User: The target is a STAS domain-containing protein from Gammaproteobacteria: MSISSDLNNNALVIHIEEEFNFHCQAEFRQAYEEKIQSDTSGITIDFLRTRYIDSASLGMMLILREYVGKHCQAQENRIELVNCTRDVIEILRVTNFEKLFLLK

The starting nanobody, numbered sequentially along the chain: QVQLVESGGGLVQAGGSLRLSCGASGTISGIILMGWYRQASGKQRELVASIFFFGLIEYADSVKGRFTISRDNAKNTVYLQMNSLKPEDTAVYYCKAVTLRSARPRRYWGQGTQVTVSS

Computed backbone of the complex, before any changes:
């Protein structure tokens, strides 16, 4: 239940936990809002430890996309999603998130 | 579990307009996205427009500025307003819904409605 983030060389990486659901809302918001600076130029969401996402977590990702577009140099359409499992990728694809984020 | 019923197709002259409707029924809790796809004869089914129930809307480039997707939450219905129709818009238009429950996505399709645009 612990979302963390690291900002290095103007690139933010947000590390999601095993379950990315509604209960993560405050932690997820805090992880990027505390660290994004006006010169932040890259945003990555790391799903390495993530087994489970739901509709609330998809909504939270869209809120991050909007925040990035308003607050920093990173482009909202170039937020990277990394280390997704096959199940997470399936959800992202059937919901057309691959048009809004970069699946790596 | 989800049934989708399209309506509003038909024959129209180039430059004309049509409004498609898609009503969802059944176990509709958990729908997170609805949208329209089309398939012209001999071609692959392609996205036309989608509306995410959190408010995000996507359009295919070929229809931007001409087509508008909208949603009536109270009736679980999405609409596609198609203006300035061209012969290349001729296709069967399918409604799609996606549910997500307990991280299990499911796709549902309607049976399709024919749109024919004459020159």
């Amino acid at each position: 239940m612990s979302i963390s983030s690291d900002l290095n060389n103007n690139a933010l990486v947000i590390h999601i936990e095993e379950e990315f659901n509604f209960h993560c809302q405050a932690e997820f918001r805090q992880a990027y809002e505390e660290k994004i600076q006006s010169d932040t130029s890259g945003i990555t969401i790391d799903f390495l430890r993530t087994r489970y996402i739901d509709s609330a977590s998809l909504g939270m990702m869209l809120i991050l996309r909007e925040y990035v577009g308003k607050h920093c140099q990173a482009q909202e359409n170039r937020i990277e999603l990394v280390n997704c499992t096959r199940d997470v990728i399936e959800i992202l694809r059937v919901t057309n998130f691959e048009k809004l984020f970069l699946l790596k | 579990q989800v049934q989708l019923v399209e309506s509003g197709g038909g024959l129209v002259q180039a430059g004309g307009s049509l409004r498609l409707s898609c009503g969802a029924s059944g176990t509709i809790s958990g729908i997170i996205l609805m949208g329209w796809y089309r398939q012209a004869s001999g071609k692959q089914r392609e996205l036309v427009a989608s509306i995410f129930f959190f408010g995000l809307i996507e359009y295919a480039d070929s229809v931007k500025g001409r087509f508008t997707i909208s949603r009536d939450n109270a009736k679980n219905t999405v609409y596609l307003q198609m203006n300035s129709l061209k012969p290349e818009d001729t296709a069967v238009y399918y409604c799609k819904a996606v549910t997500l429950r307990s991280a299990r996505p499911r796709r549902y399709w309607g049976q399709g409605t024919q749109v024919t645009v004459s020159s």

Advisor: All structures and outcomes here are computed predictions, assessed at the binding interface rather than measured.

User: I'm worried I32T+P105Y in the nanobody might wreck binding. Should I be?

Advisor: Yes, binding is predicted to worsen. The binder's I32, in CDR1, rests against target T95, and its P105, in CDR3, sits on target E90, I91 and V94. The candidate has no reliably modelled placement. Replacing a compact, rigid proline with tyrosine might disturb CDR3, but either mutation could be responsible.

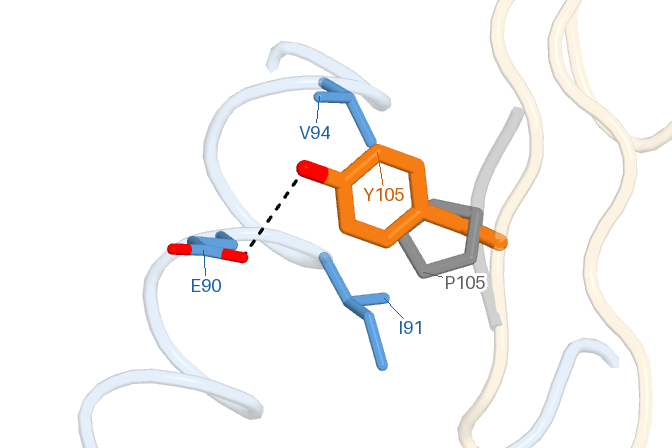
P105Y beside target E90, I91 and V94, with the old side chain gray, the new one orange and target residues blue. Here and below, any dashes link polar atoms that lie close in one sampled model; the text counts only contacts that most of the models share.

User: Is S50R+F52L+V98I tolerated without loss of affinity?

Advisor: No, predicted affinity drops. In CDR2, binder S50 grazes target N96, while F52 covers target L58, L62, T95 and F97. Binder V98, in CDR3, meets target V94. The new complex is too uncertain to read contacts from, though the larger side chains at 50 and 98 could crowd the interface.

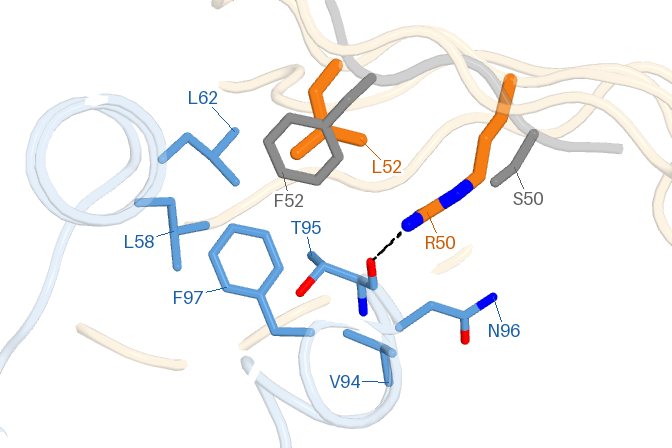
F52L and S50R with target L58, L62, V94, T95, N96 and F97.

User: Is F52Y+L100M deleterious to binding?

Advisor: No, it is predicted to be about neutral. The binder's new tyrosine hydrogen-bonds to the backbone of target T95 and reaches target L100, keeping T95 and F97 but giving up L58 and L62. In CDR3, binder M100 retains the leucine's contacts with target D54 and I91 but loses S55. Gains and losses may cancel, and the starting sequence remains the working design.

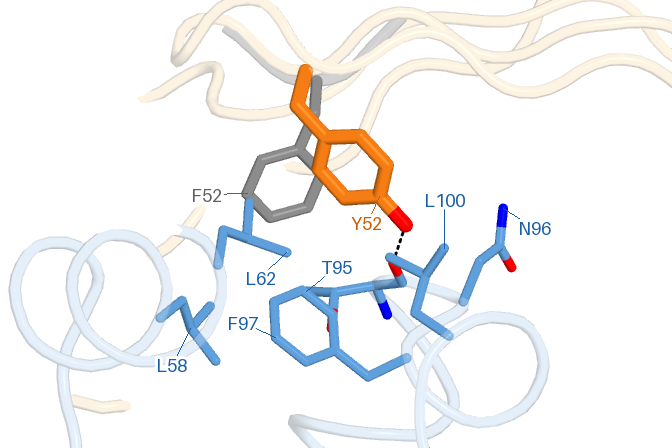
F52Y among target L58, L62, T95, N96, F97 and L100.

User: True or false: with F52N+A103K, the binder no longer binds as well as the working design.

Advisor: False; it should bind about as well. Binder N52 only brushes target T95 and F97, surrendering the ring's packing. In CDR3, binder K103 keeps the alanine's contact with target Y52 and adds a salt bridge to target E19. Neighboring contacts shift too, and binder S50 gains a hydrogen bond to target N96. These polar gains may offset the lost packing. Neither mutation is kept.

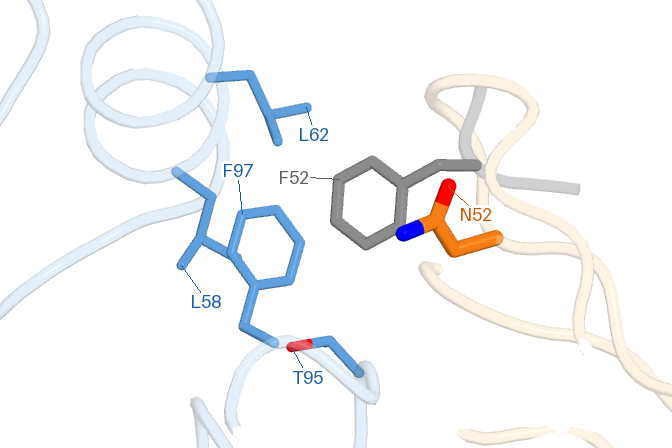
F52N with target L58, L62, T95 and F97.

User: Should I worry that E58I+R107Q will damage binding?

Advisor: No, the prediction is that binding improves. Binder E58, in CDR2, hardly reaches target L100, whereas isoleucine settles against both that leucine and target K99. In CDR3, binder Q107 stays on target V94 but lacks the arginine's salt bridge to target E90, and binder I32 eases off target T95. Nonpolar contact with a leucine and a lysine's hydrocarbon stem plausibly outweighs these losses. Both mutations enter the working design.

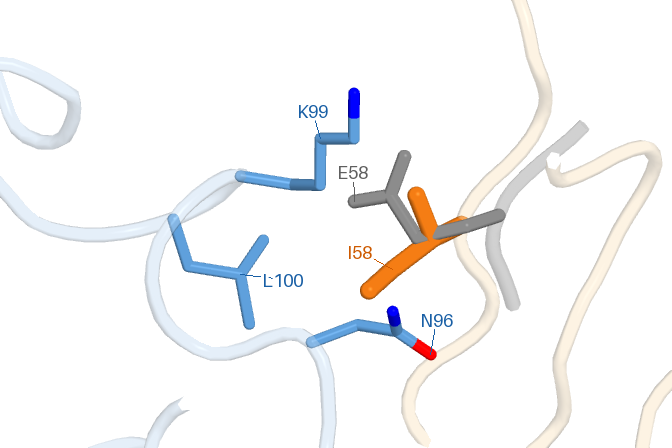
E58I beside target N96, K99 and L100.

User: Does affinity hold up with I32Q+F52I?

Advisor: No, the modelled affinity falls. Binder Q32 hydrogen-bonds to target S55, where isoleucine only skims S55, L58 and T95. However, binder I52 keeps just F97 of the ring's target partners, losing L62 and T95. A side chain that branches close to the backbone may fit poorly there, although the glutamine could also carry a cost.

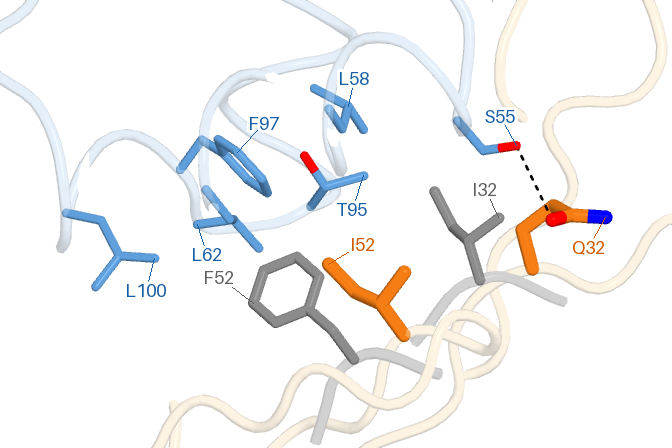
F52I and I32Q with target S55, L58, L62, T95, F97 and L100.

User: Is I32S+V98L+L100T harmful to binding?

Advisor: Yes, severely so in the prediction. Binder V98 normally lies on target V94, binder L100 on target D54, S55 and I91, and binder I32 makes only glancing contacts. No dependable arrangement emerges for the candidate. Making two hydrophobic residues smaller and polar while enlarging a third may spoil the fit of CDR1 and CDR3.

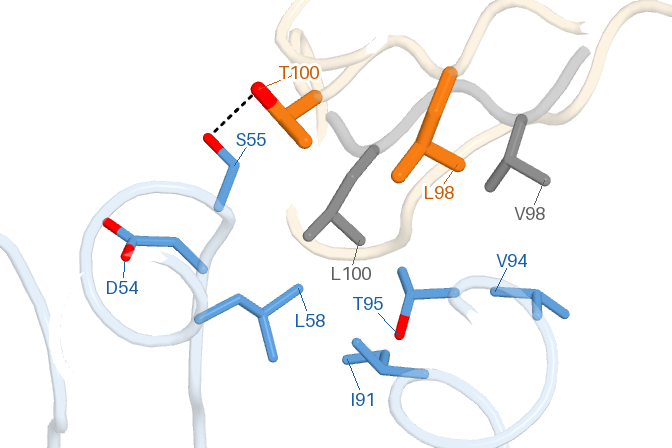
L100T and V98L with target D54, S55, L58, I91, V94 and T95.

User: True or false: F54N+L56Y binds less well than the working design.

Advisor: False; it is predicted to bind far better. Both positions are in CDR2. Binder Y56 preserves the leucine's packing on target L62 and L100 and adds a hydrogen bond to target R65. Binder N54 merely skims target G59 and L62, where phenylalanine pressed on S55 and G59, and binder L100 also leaves target S55. Tyrosine seems well suited to a hydrophobic patch bordered by arginine, though its share of the gain isn't isolated. Both mutations carry forward.

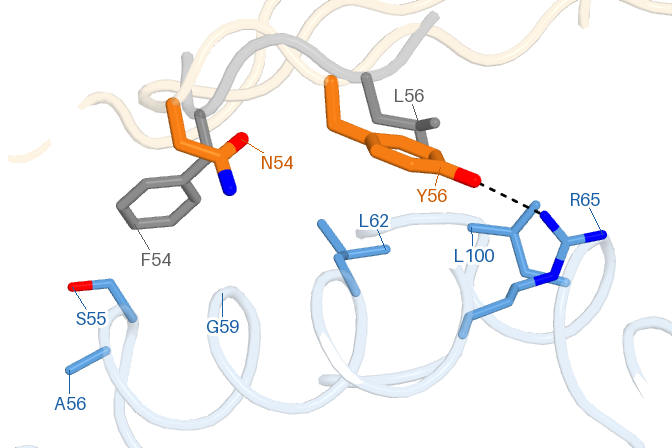
L56Y and F54N with target S55, G59, L62, R65 and L100.

User: I'm worried F52L+S102R+R106S might wreck binding. Should I be?

Advisor: No, it is expected to enhance it. Binder L52 holds on to target F97 but releases L62 and T95. In CDR3, binder S102 just grazes target Y52, R102 makes no lasting contact, and neither residue at 106 does. Elsewhere, binder S50 gains a hydrogen bond to target N96 and binder I58 firms up against target K99, while binder I32 and P105 lose target S55 and V94, respectively. The mutated residues' own contacts don't explain the improvement. All three join the working design, so the earlier setback involving F52L may reflect its companion mutations or different surroundings.

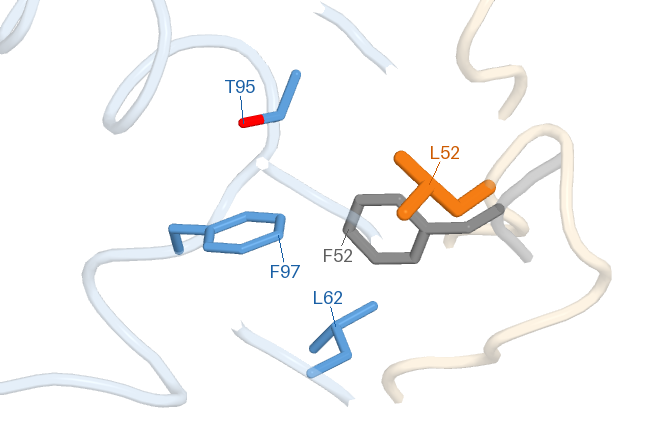
F52L with target L62, T95 and F97.

User: Is L33I+N54V tolerated without loss of affinity?

Advisor: No, computed affinity declines. Binder I33, in CDR1, touches target T95 as leucine does, and neighboring I32 gains target S55 and T95. Binder V54 loses the asparagine's faint contact with target G59 and L62. These contacts give no clear reason for the decline, though two new β-branched residues might strain the local backbone.

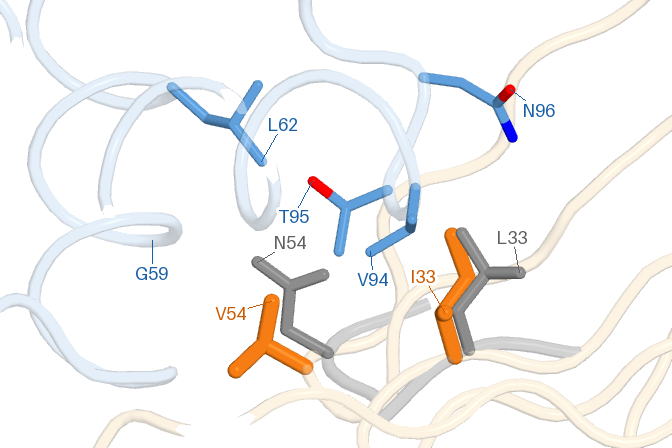
L33I and N54V with target G59, L62, V94, T95 and N96.

User: Is F53P+N54P deleterious?

Advisor: Yes, it is predicted to be strongly deleterious. In CDR2, binder F53 leans on target S55 and N54 lies lightly against target G59 and L62, but neither proline keeps a steady contact. Binder L52 also loses target F97, although binder I32 picks up target S55. Consecutive prolines restrict the backbone and remove its hydrogen-bond donors, which probably distorts this loop.

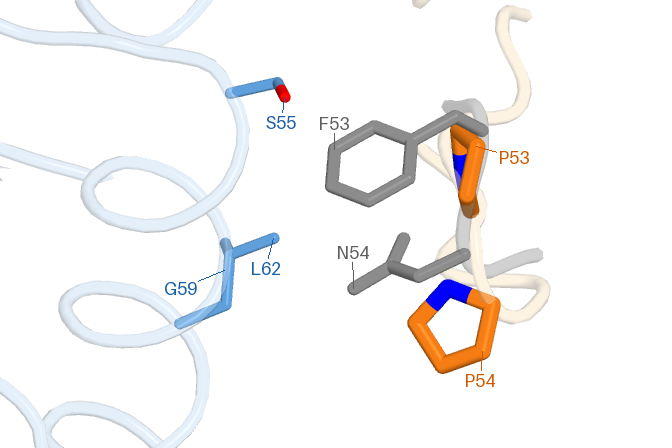
F53P and N54P with target S55, G59 and L62.

User: True or false: with I32A+V98E, the binder no longer binds as well.

Advisor: True, predicted binding is much weaker. Binder I32 lightly touches target S55, L58 and T95, and binder V98 rests on target V94. The candidate cannot be placed with confidence. A charged glutamate against a nonpolar valine is a likely problem, but trimming I32 could also remove support within the binder.

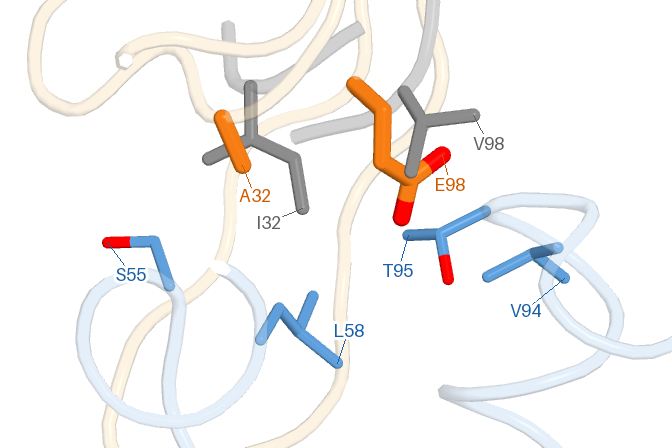
V98E and I32A with target S55, L58, V94 and T95.

User: Should I be concerned that L52I+Y56Q will hurt binding?

Advisor: Yes, binding is expected to worsen sharply. Binder I52 only brushes target L62, T95 and F97, whereas leucine sits firmly on F97. Binder Q56 keeps target L62 but loses target L100 and the hydrogen bond to R65. Glutamine can form hydrogen bonds, but it apparently lacks the tyrosine's reach and broad nonpolar face.

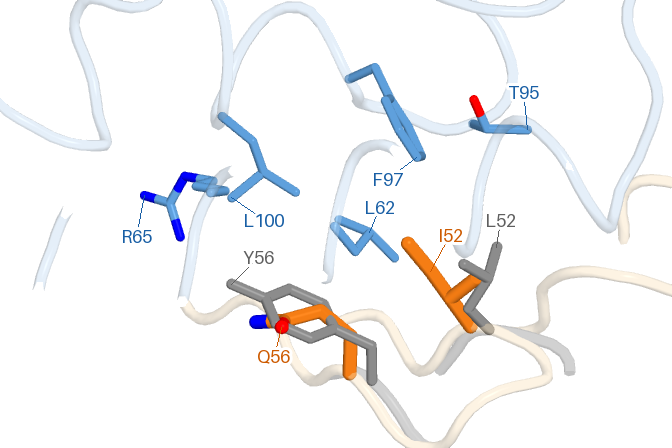
Y56Q and L52I with target L62, R65, T95, F97 and L100.

User: Can the binder take F53L+Y56F without losing affinity?

Advisor: No, the predicted loss is large. Binder F56 stays on target L62, but loses target L100 and has no hydroxyl for R65. Binder L53 hardly reaches the phenylalanine's partner, target S55. Binder S50 and I58 also let go of target N96, and I58 of target K99, while binder I32 and L52 gain target S55 and L58, respectively. The hydroxyl may help position all of CDR2, though F53L could contribute to the loss.

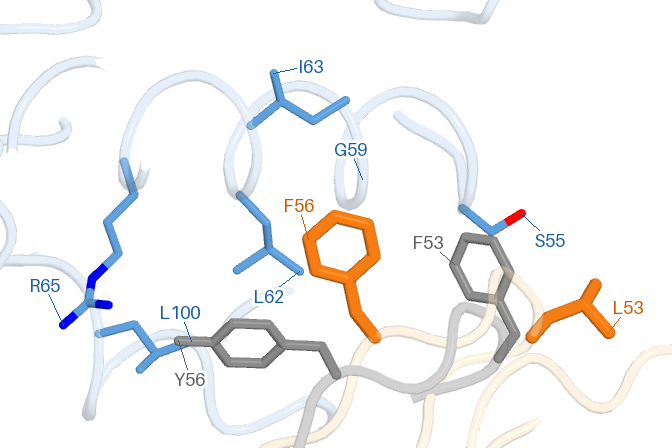
Y56F and F53L with target S55, G59, L62, R65 and L100.

User: Is F53T+Y56D+Q107F detrimental to binding?

Advisor: Yes, modelled binding is far worse. The mutations replace binder F53 on target S55, binder Y56 on target L62, L100 and R65, and binder Q107 on target V94. The resulting complex is too uncertain to describe. Aspartate might seem a natural partner for arginine, but it is short and would probably put charge against the two target leucines.

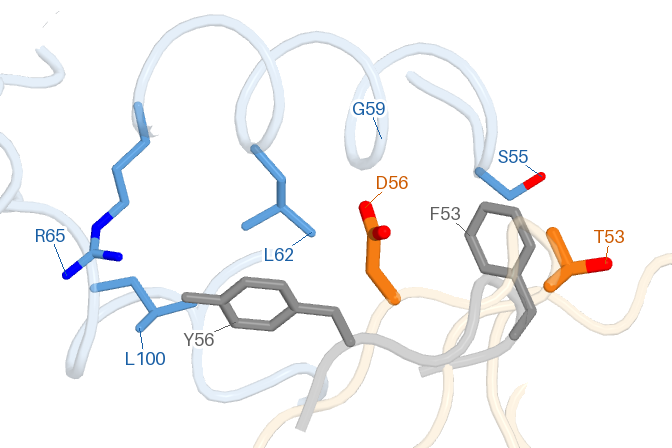
Y56D and F53T with target S55, G59, L62, R65 and L100.

User: True or false: L33I+F53H binds less well than the working design.

Advisor: True, according to the prediction. Binder I33 preserves the contact with target T95, which binder I32 now shares. Binder H53, however, loses the phenylalanine's hold on target S55, and binder I58 slips off target K99. A smaller, more polar ring may be a poor substitute, but L33I appears in another weaker candidate too, so the cause stays open.

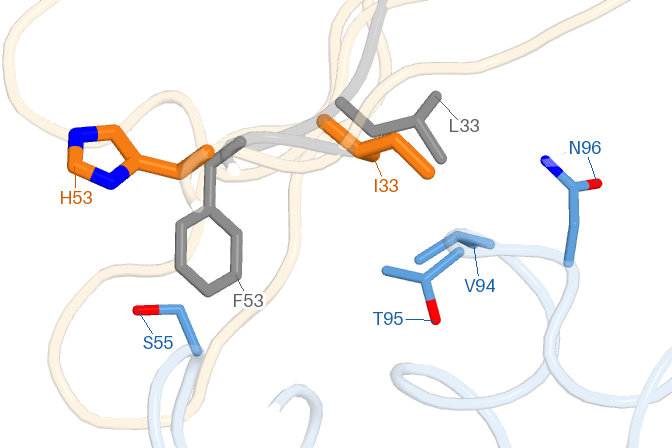
L33I and F53H with target S55, V94, T95 and N96.

User: Which design comes out best overall?

Advisor: The working design carrying F52L+F54N+L56Y+E58I+S102R+R106S+R107Q has a confidently modelled interface and is predicted to bind far better than the start.

Its sequence is: QVQLVESGGGLVQAGGSLRLSCGASGTISGIILMGWYRQASGKQRELVASILFNGYIIYADSVKGRFTISRDNAKNTVYLQMNSLKPEDTAVYYCKAVTLRRARPSQYWGQGTQVTVSS

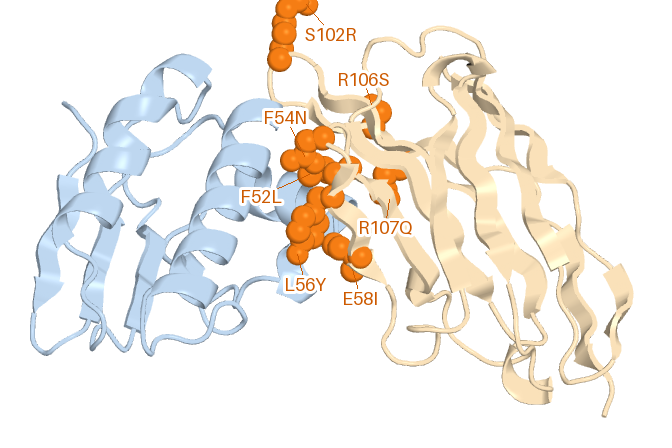
The whole final complex, with the target pale blue, the binder pale orange and side chains that differ from the start as orange spheres.

User: What does this target want from a binder?

Advisor: The predictions favor nonpolar cover over its helices, with hydrogen bonds alongside. In the binder's CDR2, that means tyrosine at 56, spanning target L62 and L100 and bonding to R65, and isoleucine at 58 against target N96, K99 and L100. They also favor F53 on target S55, leucine at 52 on target F97, and a small, polar asparagine at 54, though position 52 accepts several kinds of side chain.

In CDR1 and CDR3, compact hydrophobic residues are favored: binder L33 on target T95, V98 on target V94, L100 on target D54 and I91, and P105 on target E90 and I91. Binder Q107 also meets target V94, and the salt bridge at that position appears dispensable. Binder Y37 and S50 hydrogen-bond to target N96, binder K96 bonds to the backbone of target V94, and the binder's framework L47 lies against target N96 and K99.

The predictions argue against replacing binder I32, F53, V98 or the tyrosine at 56, placing isoleucine at 33 or 52, or putting prolines at 53 and 54. Every candidate combines mutations, so these preferences are inferred from the overall pattern.